Tuning a nanobody against septation protein SpoVG

One glutamate on a helix of the target sat where two loops of the starting nanobody met, with two tyrosines and a serine gathered around it. The target was septation protein SpoVG from Ignavibacteriota, possibly just one domain of it.

Target sequence: MTISRLFIYDGAAGNTKAFVDLETNEGVILKGFKLILGPTGLFVGAPSEKGKDGKWRESVIIPKEMRDDINRMVVGEYEKQRTGSSGSQLPADDGRDLPF

Starting nanobody: QVQLVESGGGLVQAGGSLRLSCAASGYTIDYNPVGWFRQAPGKEREGVAAMYPASGKLLYADSVKGRFTISRDKGKNTVYLQMDSLKPEDTATYYCAAIIYSGGRPRPAHWGQGTQVTVSS

Predicted complex (target, then binder):
Amino acid sequence: MTISRLFIYDGAAGNTKAFVDLETNEGVILKGFKLILGPTGLFVGAPSEKGKDGKWRESVIIPKEMRDDINRMVVGEYEKQRTGSSGSQLPADDGRDLPF
Amino acid sequence: QVQLVESGGGLVQAGGSLRLSCAASGYTIDYNPVGWFRQAPGKEREGVAAMYPASGKLLYADSVKGRFTISRDKGKNTVYLQMDSLKPEDTATYYCAAIIYSGGRPRPAHWGQGTQVTVSS
Repeated sequence: MTISRLFIYDGAAGNTKAFVDLETNEGVILKGFKLILGPTGLFVGAPSEKGKDGKWRESVIIPKEMRDDINRMVVGEYEKQRTGSSGSQLPADDGRDLPF
Repeated sequence: QVQLVESGGGLVQAGGSLRLSCAASGYTIDYNPVGWFRQAPGKEREGVAAMYPASGKLLYADSVKGRFTISRDKGKNTVYLQMDSLKPEDTATYYCAAIIYSGGRPRPAHWGQGTQVTVSS
């Protein structure tokens, strides 16, 4: 499983950080994954569709044993693209809004 | 919810060593980054080291390169800062923090309470 496309998203729409397409070893491209900032950090969300009952359901089901490897691969690529222009700088504490 | 708890601080003589621990809960360090920061009295909090486990990237402040080493234990969900060849200038409260992307930049969040490191001459 590899990344076919990663498109960084900086919009105001919730916690989505990127749109992701994945390619299987057989060459099948799975479109519509998202990189999401959740309560436990970044993770990859599968494509979902809203059903007639108004509930969201995944249209692609990723086995549990594959999820950590996919998360690590996509988060790693996202980090590389985000830090490429800033190079090797440590994250800054903005400081001005934090009381001491 | 995300909690990060520092431990391992103390008083040590110059040239000595300490290992700090950052136990994380609700935040997996398997592929999410963690940083170490420090604040000396009268100074702004500064970055010391960061680990980006998904990409394998390790970053260090110039003042600590070659002396400090960031590492982790995935099984314990714990990040470490090994501090060797300590100097009085390393005296500070040390914090760990999650590193999250906000406004298109990596930023520290979910700060721990801190652990005091004091290096005597």

Every structure here was computed, and every verdict on binding was inferred from those models, with nothing measured. Residues are numbered sequentially along each chain, without an antibody numbering scheme.

The glutamate was the target's E79, on a helical stretch running from about D68 to R82. The site also took in strand residues K17, L37 and L42, a small loop at T40 and G41, and a long C-terminal tail. In each round, a script made one or two substitutions in the best design so far, called the parent.

Round 1. G104->K changed a CDR3 glycine whose backbone hydrogen-bonded to the target's R82. The substitution seemed to enhance predicted affinity, and the variant became the parent. The lysine kept that bond and packed against the target's D10 and R82. Elsewhere, the binder's S102 gained a backbone hydrogen bond to target K17, while its K57 lost a bond to target T83. The added surface probably helped, and a positive side chain may suit the neighborhood of D10, although no salt bridge appeared.

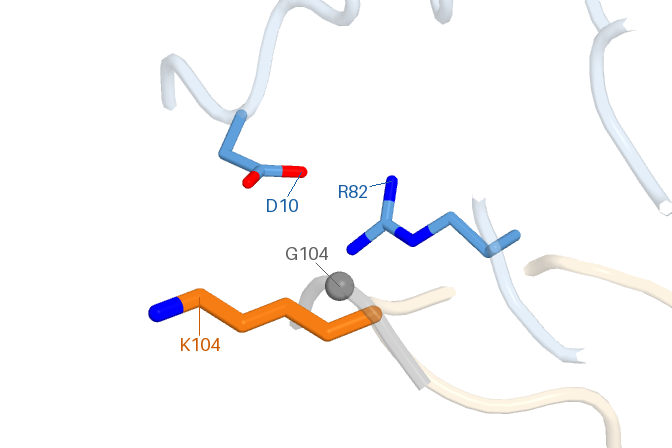
G104->K beside target D10 and R82, with the old side chain in gray, the new one in orange and target residues in blue. Dashes in these pictures mark polar contacts in a single prediction; the text follows the consensus of the predictions, so the two can differ.

Round 2. Y27->F removed the hydroxyl from a CDR1 tyrosine that rested against the target's G41. The predicted result was a steep decline from the parent, and the model could no longer place the nanobody with confidence. The hydroxyl had made no identified bond to the target, so the contacts did not explain the loss.

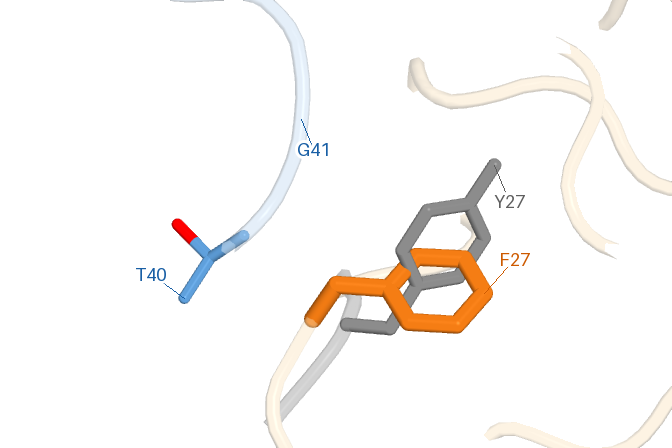
Y27->F near target T40 and G41.

Round 3. P106->G replaced a CDR3 proline that leaned on the target's T83. With glycine in place, the target was predicted to be engaged far worse than by the parent, and no reliable pose emerged. Proline restricts the backbone and glycine frees it, so the loop may have lost a shape that presented its other side chains to the target.

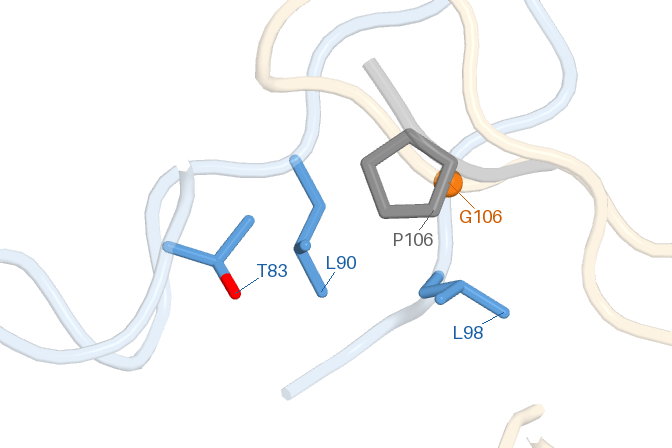
P106->G, laid onto the parent's pose, with target T83, L90 and L98.

Round 4. A54->L/G103->I enlarged two small residues. In CDR2, A54 had sat against R72 and V75 of the target's helix, and in CDR3, G103 had only grazed target K17. The pair seemed to diminish predicted affinity sharply, leaving the binding mode uncertain. Leucine may have crowded the helix, or the branched isoleucine may have strained the loop, but neither was tried alone.

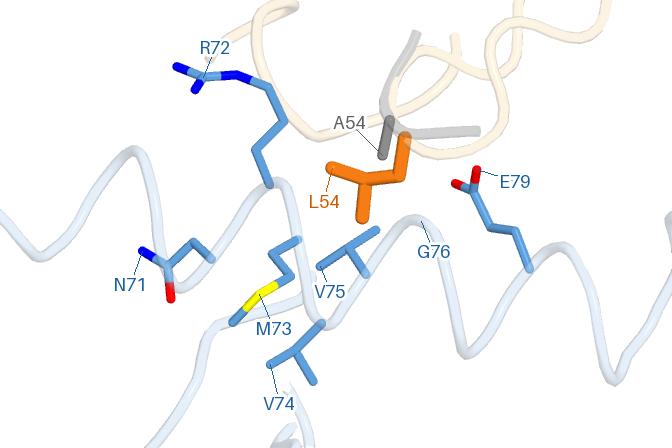
A54->L, laid onto the parent's pose, against the target helix from N71 to E79.

Round 5. R105->G stripped the side chain from a CDR3 arginine that had no consistent contact with the target. Computed affinity fell well below the parent's. The glycine merely brushed target R82, and although the binder's A109 now packed on target L98, its S102 lost the backbone bond to target K17. Extra flexibility may have unsettled the loop, which would show how a residue can matter without holding the target itself.

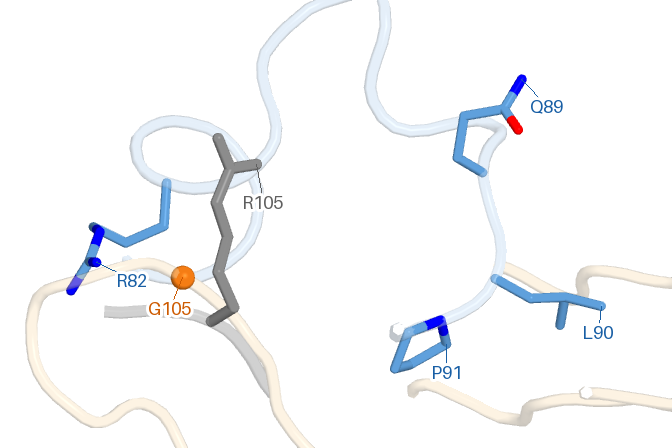
R105->G with target R82, Q89, L90 and P91.

Round 6. N32->H altered a CDR1 asparagine that hydrogen-bonded to the backbone of the target's L42. With histidine there, the target was predicted to be engaged better, and this design became the parent. H32 kept the bond and also packed on target G41. Glycine leaves the backbone exposed, so a flat ring with a polar nitrogen could plausibly lie against it while still bonding to the next residue.

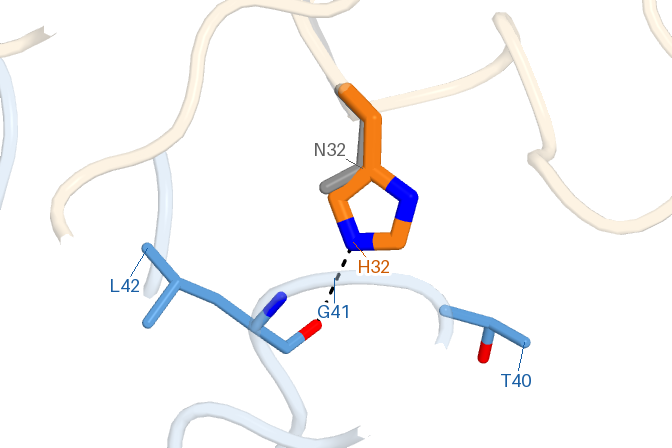
N32->H beside target T40, G41 and L42.

Round 7. S102->Y/K104->V changed two CDR3 positions. S102 had made a backbone bond to the target's K17, while K104 had packed on target D10 and R82 and bonded to R82 through its backbone. Together the substitutions seemed to weaken predicted binding greatly, and the model settled on no convincing pose. Valine lacks the reach and charge of lysine and may have given up the gain of round 1, though its effect could not be separated from the tyrosine's.

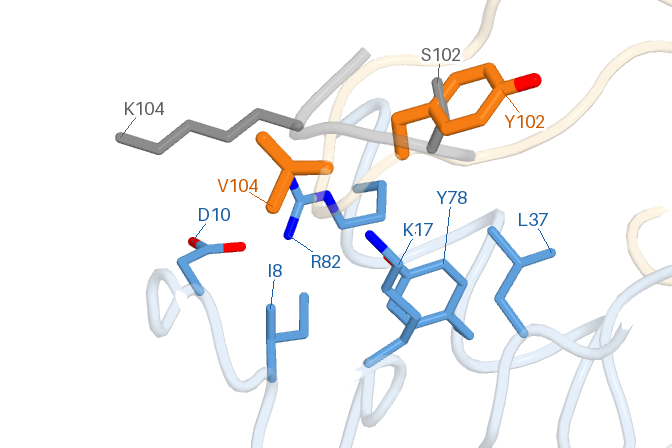
S102->Y/K104->V, laid onto the parent's pose, among target residues including D10, K17, L37 and R82.

Round 8. D30->K reversed the charge of a CDR1 aspartate that formed a salt bridge with the target's R72 but also lay near the like-charged target D68. The prediction was a large drop from the parent, with no dependable placement of the nanobody. Lysine might have suited D68, but it would forfeit the salt bridge and face a positive R72. The arginine was apparently the more important neighbor.

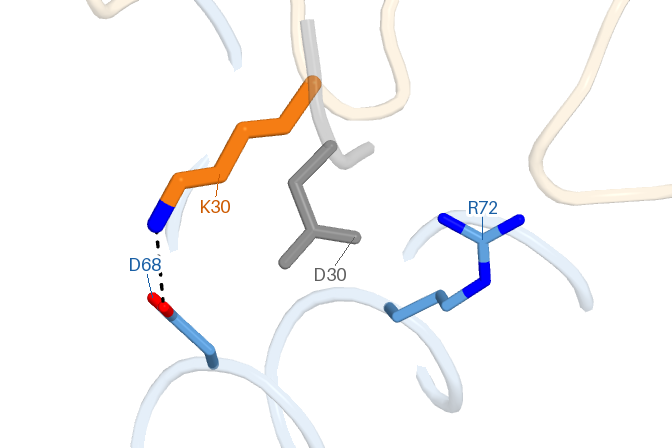
D30->K near target D68 and R72.

Round 9. G26->I added bulk to a CDR1 glycine that made only glancing contact with the target's T40. With isoleucine in place, modelled engagement was far poorer than the parent's. I26 did pack on T40, but the pose shifted, and the binder lost the packing of its V2 on T40 and its Y101 on target E79. The new contact seemed to come at the expense of the fit across the site.

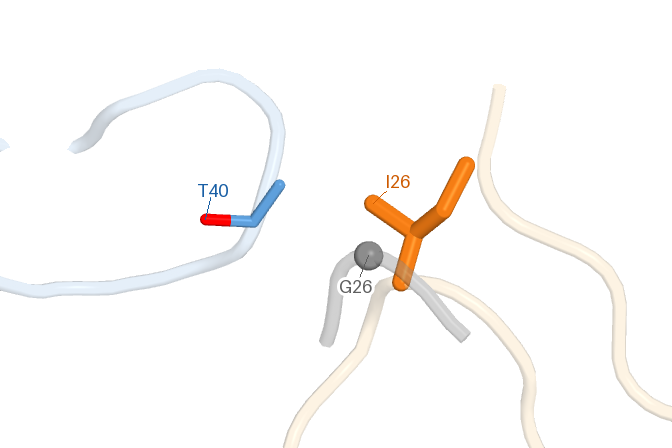
G26->I next to target T40.

Round 10. S102->F put a phenyl ring on the CDR3 serine whose backbone bonded to the target's K17. It seemed to diminish predicted affinity severely, and no trustworthy pose was found. A backbone bond does not in itself require serine, so the earlier contact offered no clear explanation.

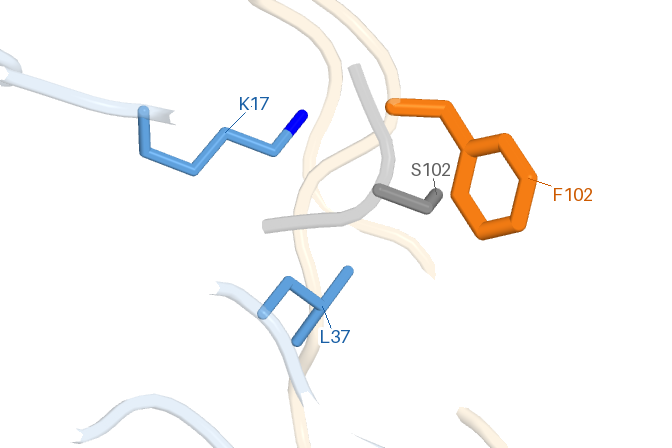
S102->F, laid onto the parent's pose, with target K17 and L37.

Round 11. S102->Y/R105->K changed the same serine, still bonded to target K17, along with the CDR3 arginine that lacked a regular partner. Computed affinity declined steeply from the parent. The pose moved, and neither new residue held a lasting contact. Target E79 lost both its bond to the backbone of the binder's S55 and its packing with the binder's Y101. That loosened grip on the helix may explain the drop, but it could not be assigned to either substitution.

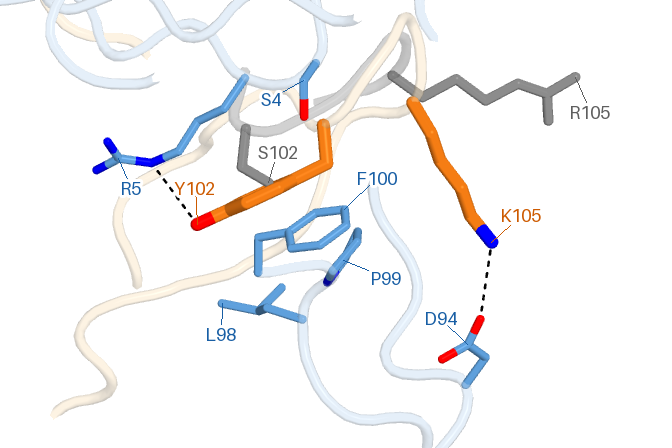
S102->Y/R105->K, with the parent laid onto the new pose, near target S4, R5, D94 and L98 to F100.

Round 12. Y101->N shrank a CDR3 tyrosine that packed on the target's Y78, E79 and R82 and made a backbone bond to its K17. With asparagine there, the target was predicted to be bound far more weakly, and the pose became doubtful. The ring had linked a strand contact to a broad patch of helix, which a short amide probably could not cover.

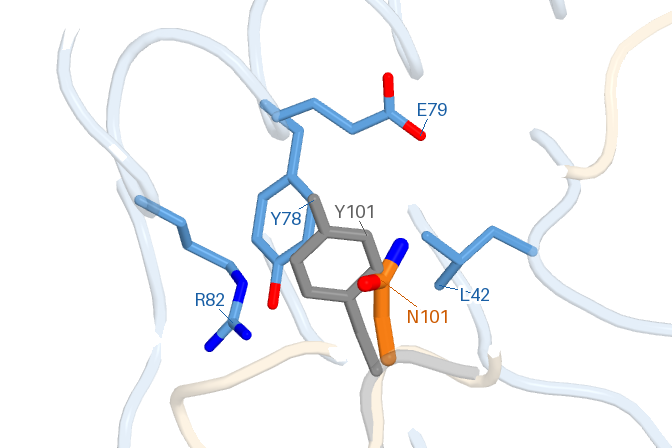
Y101->N with target L42, Y78, E79 and R82.

Round 13. R107->M removed the charge from a CDR3 arginine that packed and formed a salt bridge with D97 in the target's tail. This seemed to leave predicted affinity about intact, and the parent was retained. Methionine only skimmed target D93. A salt bridge to an exposed, probably mobile tail may be worth little, since water competes for both charges.

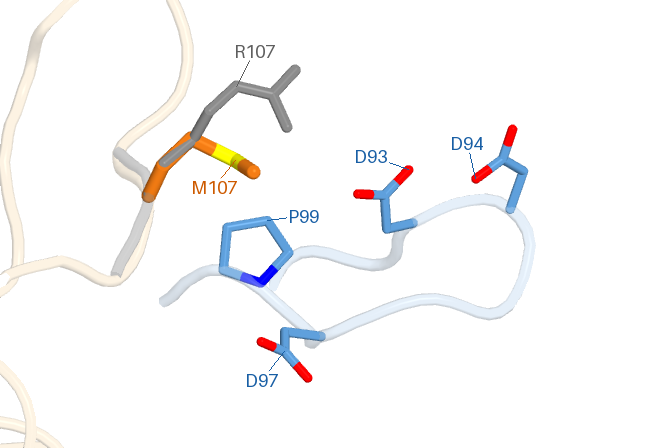
R107->M near target D93, D94, D97 and P99.

Round 14. H32->S replaced the CDR1 histidine that lay on the target's G41 and bonded to the backbone of its L42. The modelled outcome was a large decline from the parent. Serine kept no stable contact with the target. Asparagine and histidine had both reached L42, so serine was likely too short despite being able to hydrogen-bond.

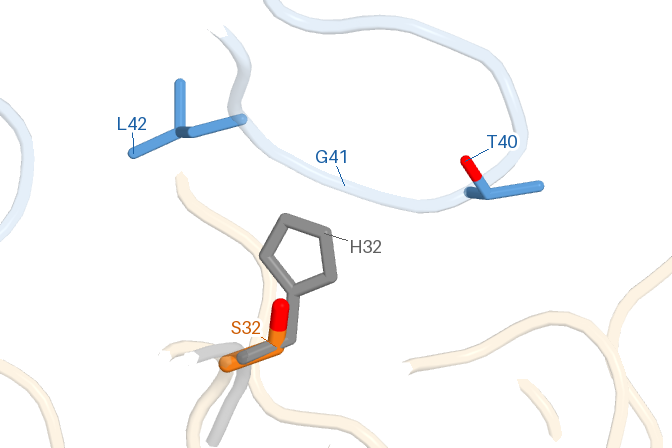
H32->S beside target T40, G41 and L42.

Round 15. K57->T/S102->Y combined changes in CDR2 and CDR3. K57 had only lightly touched the target's T83 and F100, and S102 had its backbone bond to target K17. With both in place, the target was predicted to be engaged better, and the variant became the parent. T57 had no persistent contact, while Y102 kept the K17 bond and packed on target L37. A ring against leucine is a plausible gain, but this tyrosine had also been in two much poorer variants, and phenylalanine alone had fared badly. The credit therefore stayed with the pair.

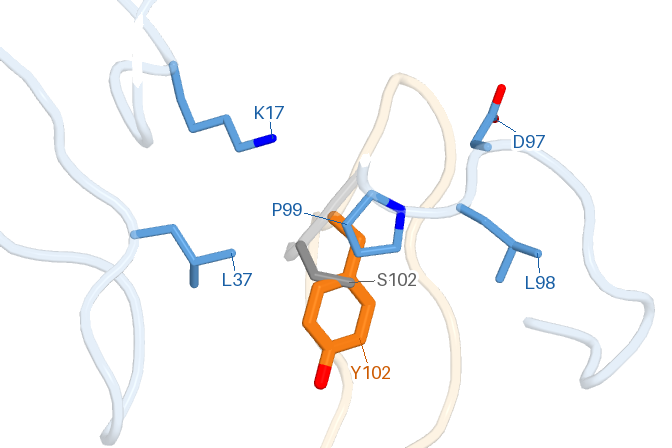
S102->Y with target K17, L37, D97, L98 and P99.

Round 16. R105->K revisited the CDR3 arginine, which in this parent packed on the target's D97 and bonded to it through the backbone. Predicted affinity seemed essentially unchanged, so the arginine stayed. Lysine just grazed target Q89, while the binder's Y102 picked up target L98 and its R107 formed a salt bridge with target D94. The tail appeared to trade one set of contacts for another. Lysine was thus tolerated here, unlike in round 11, where residue 57 was still lysine.

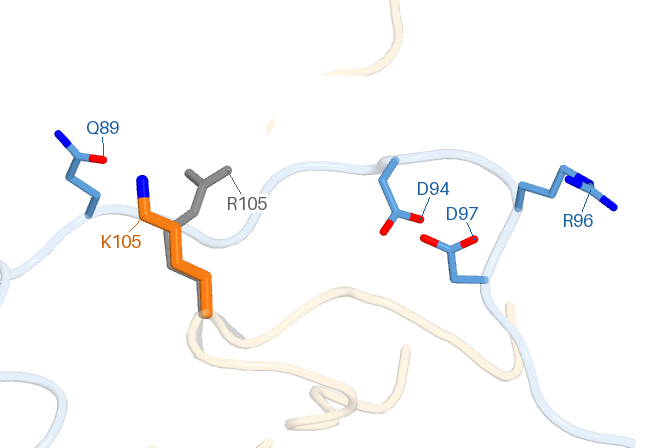
R105->K near target Q89, D94, R96 and D97.

Round 17. Y52->S removed a CDR2 ring that packed against the target's E79. Computed affinity dropped far below the parent's, and the model gave no assured pose. Serine kept a hydroxyl but could hardly cover the glutamate's carbon chain, suggesting that the ring's surface was what counted.

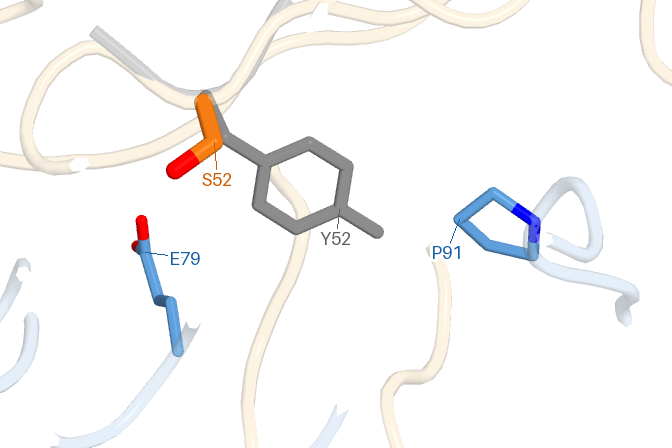
Y52->S, laid onto the parent's pose, with target E79 and P91.

Round 18. Y52->A/P106->W changed the same tyrosine on target E79, plus the CDR3 proline, which by now had only slight contact with target P91. With these in place, predicted engagement was far worse than the parent's, again without a credible pose. Both positions had already responded badly to substitution, so lost packing, an altered loop shape or both could have been responsible.

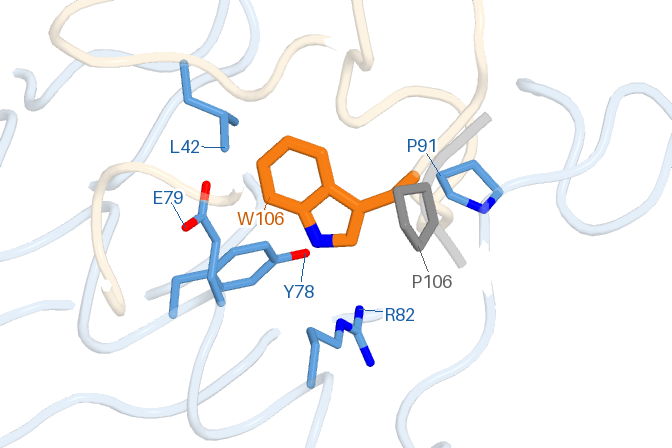
P106->W, laid onto the parent's pose, with target L42, Y78, E79, R82 and P91.

The best design overall came from round 15 and carried N32->H/K57->T/S102->Y/G104->K. It was predicted to bind far better than the starting nanobody, though its modelled interface was only moderately confident.

Final nanobody: QVQLVESGGGLVQAGGSLRLSCAASGYTIDYHPVGWFRQAPGKEREGVAAMYPASGTLLYADSVKGRFTISRDKGKNTVYLQMDSLKPEDTATYYCAAIIYYGKRPRPAHWGQGTQVTVSS

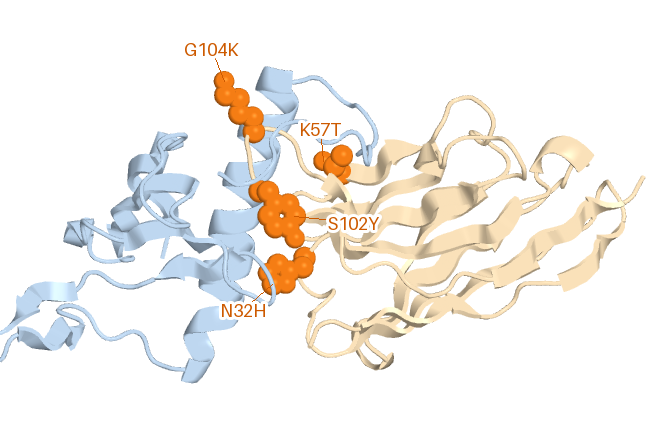
The final complex, with the target in pale blue, the binder in pale orange and the side chains that differ from the start as orange spheres.

For this target, the predictions favored a firm hold on the helix: aromatic rings at binder positions 52 and 101 around target E79, an acid at 30 facing target R72, and a lysine at 104 reaching target D10 and R82. At 32 they favored a polar side chain long enough to bond to the target's L42 backbone, with histidine the best of those tried. Tyrosine at 102, against target L37, was favored only alongside threonine at 57. The binder's Y31 and S55 also bonded to the helix, and its F37, L59 and I99 packed on the tail, but none of these was varied.

The models disfavored shrinking residues 32, 52 or 101, reversing the charge at 30, swapping Y27 for phenylalanine, and adding bulk at 26 or at 54 and 103 together. They also disfavored glycine at 105 or 106, probably because CDR3 needed to keep its shape. Charged contacts with the target's acidic tail looked the most negotiable, since changing them at 105 or 107 could leave predicted affinity much as it was.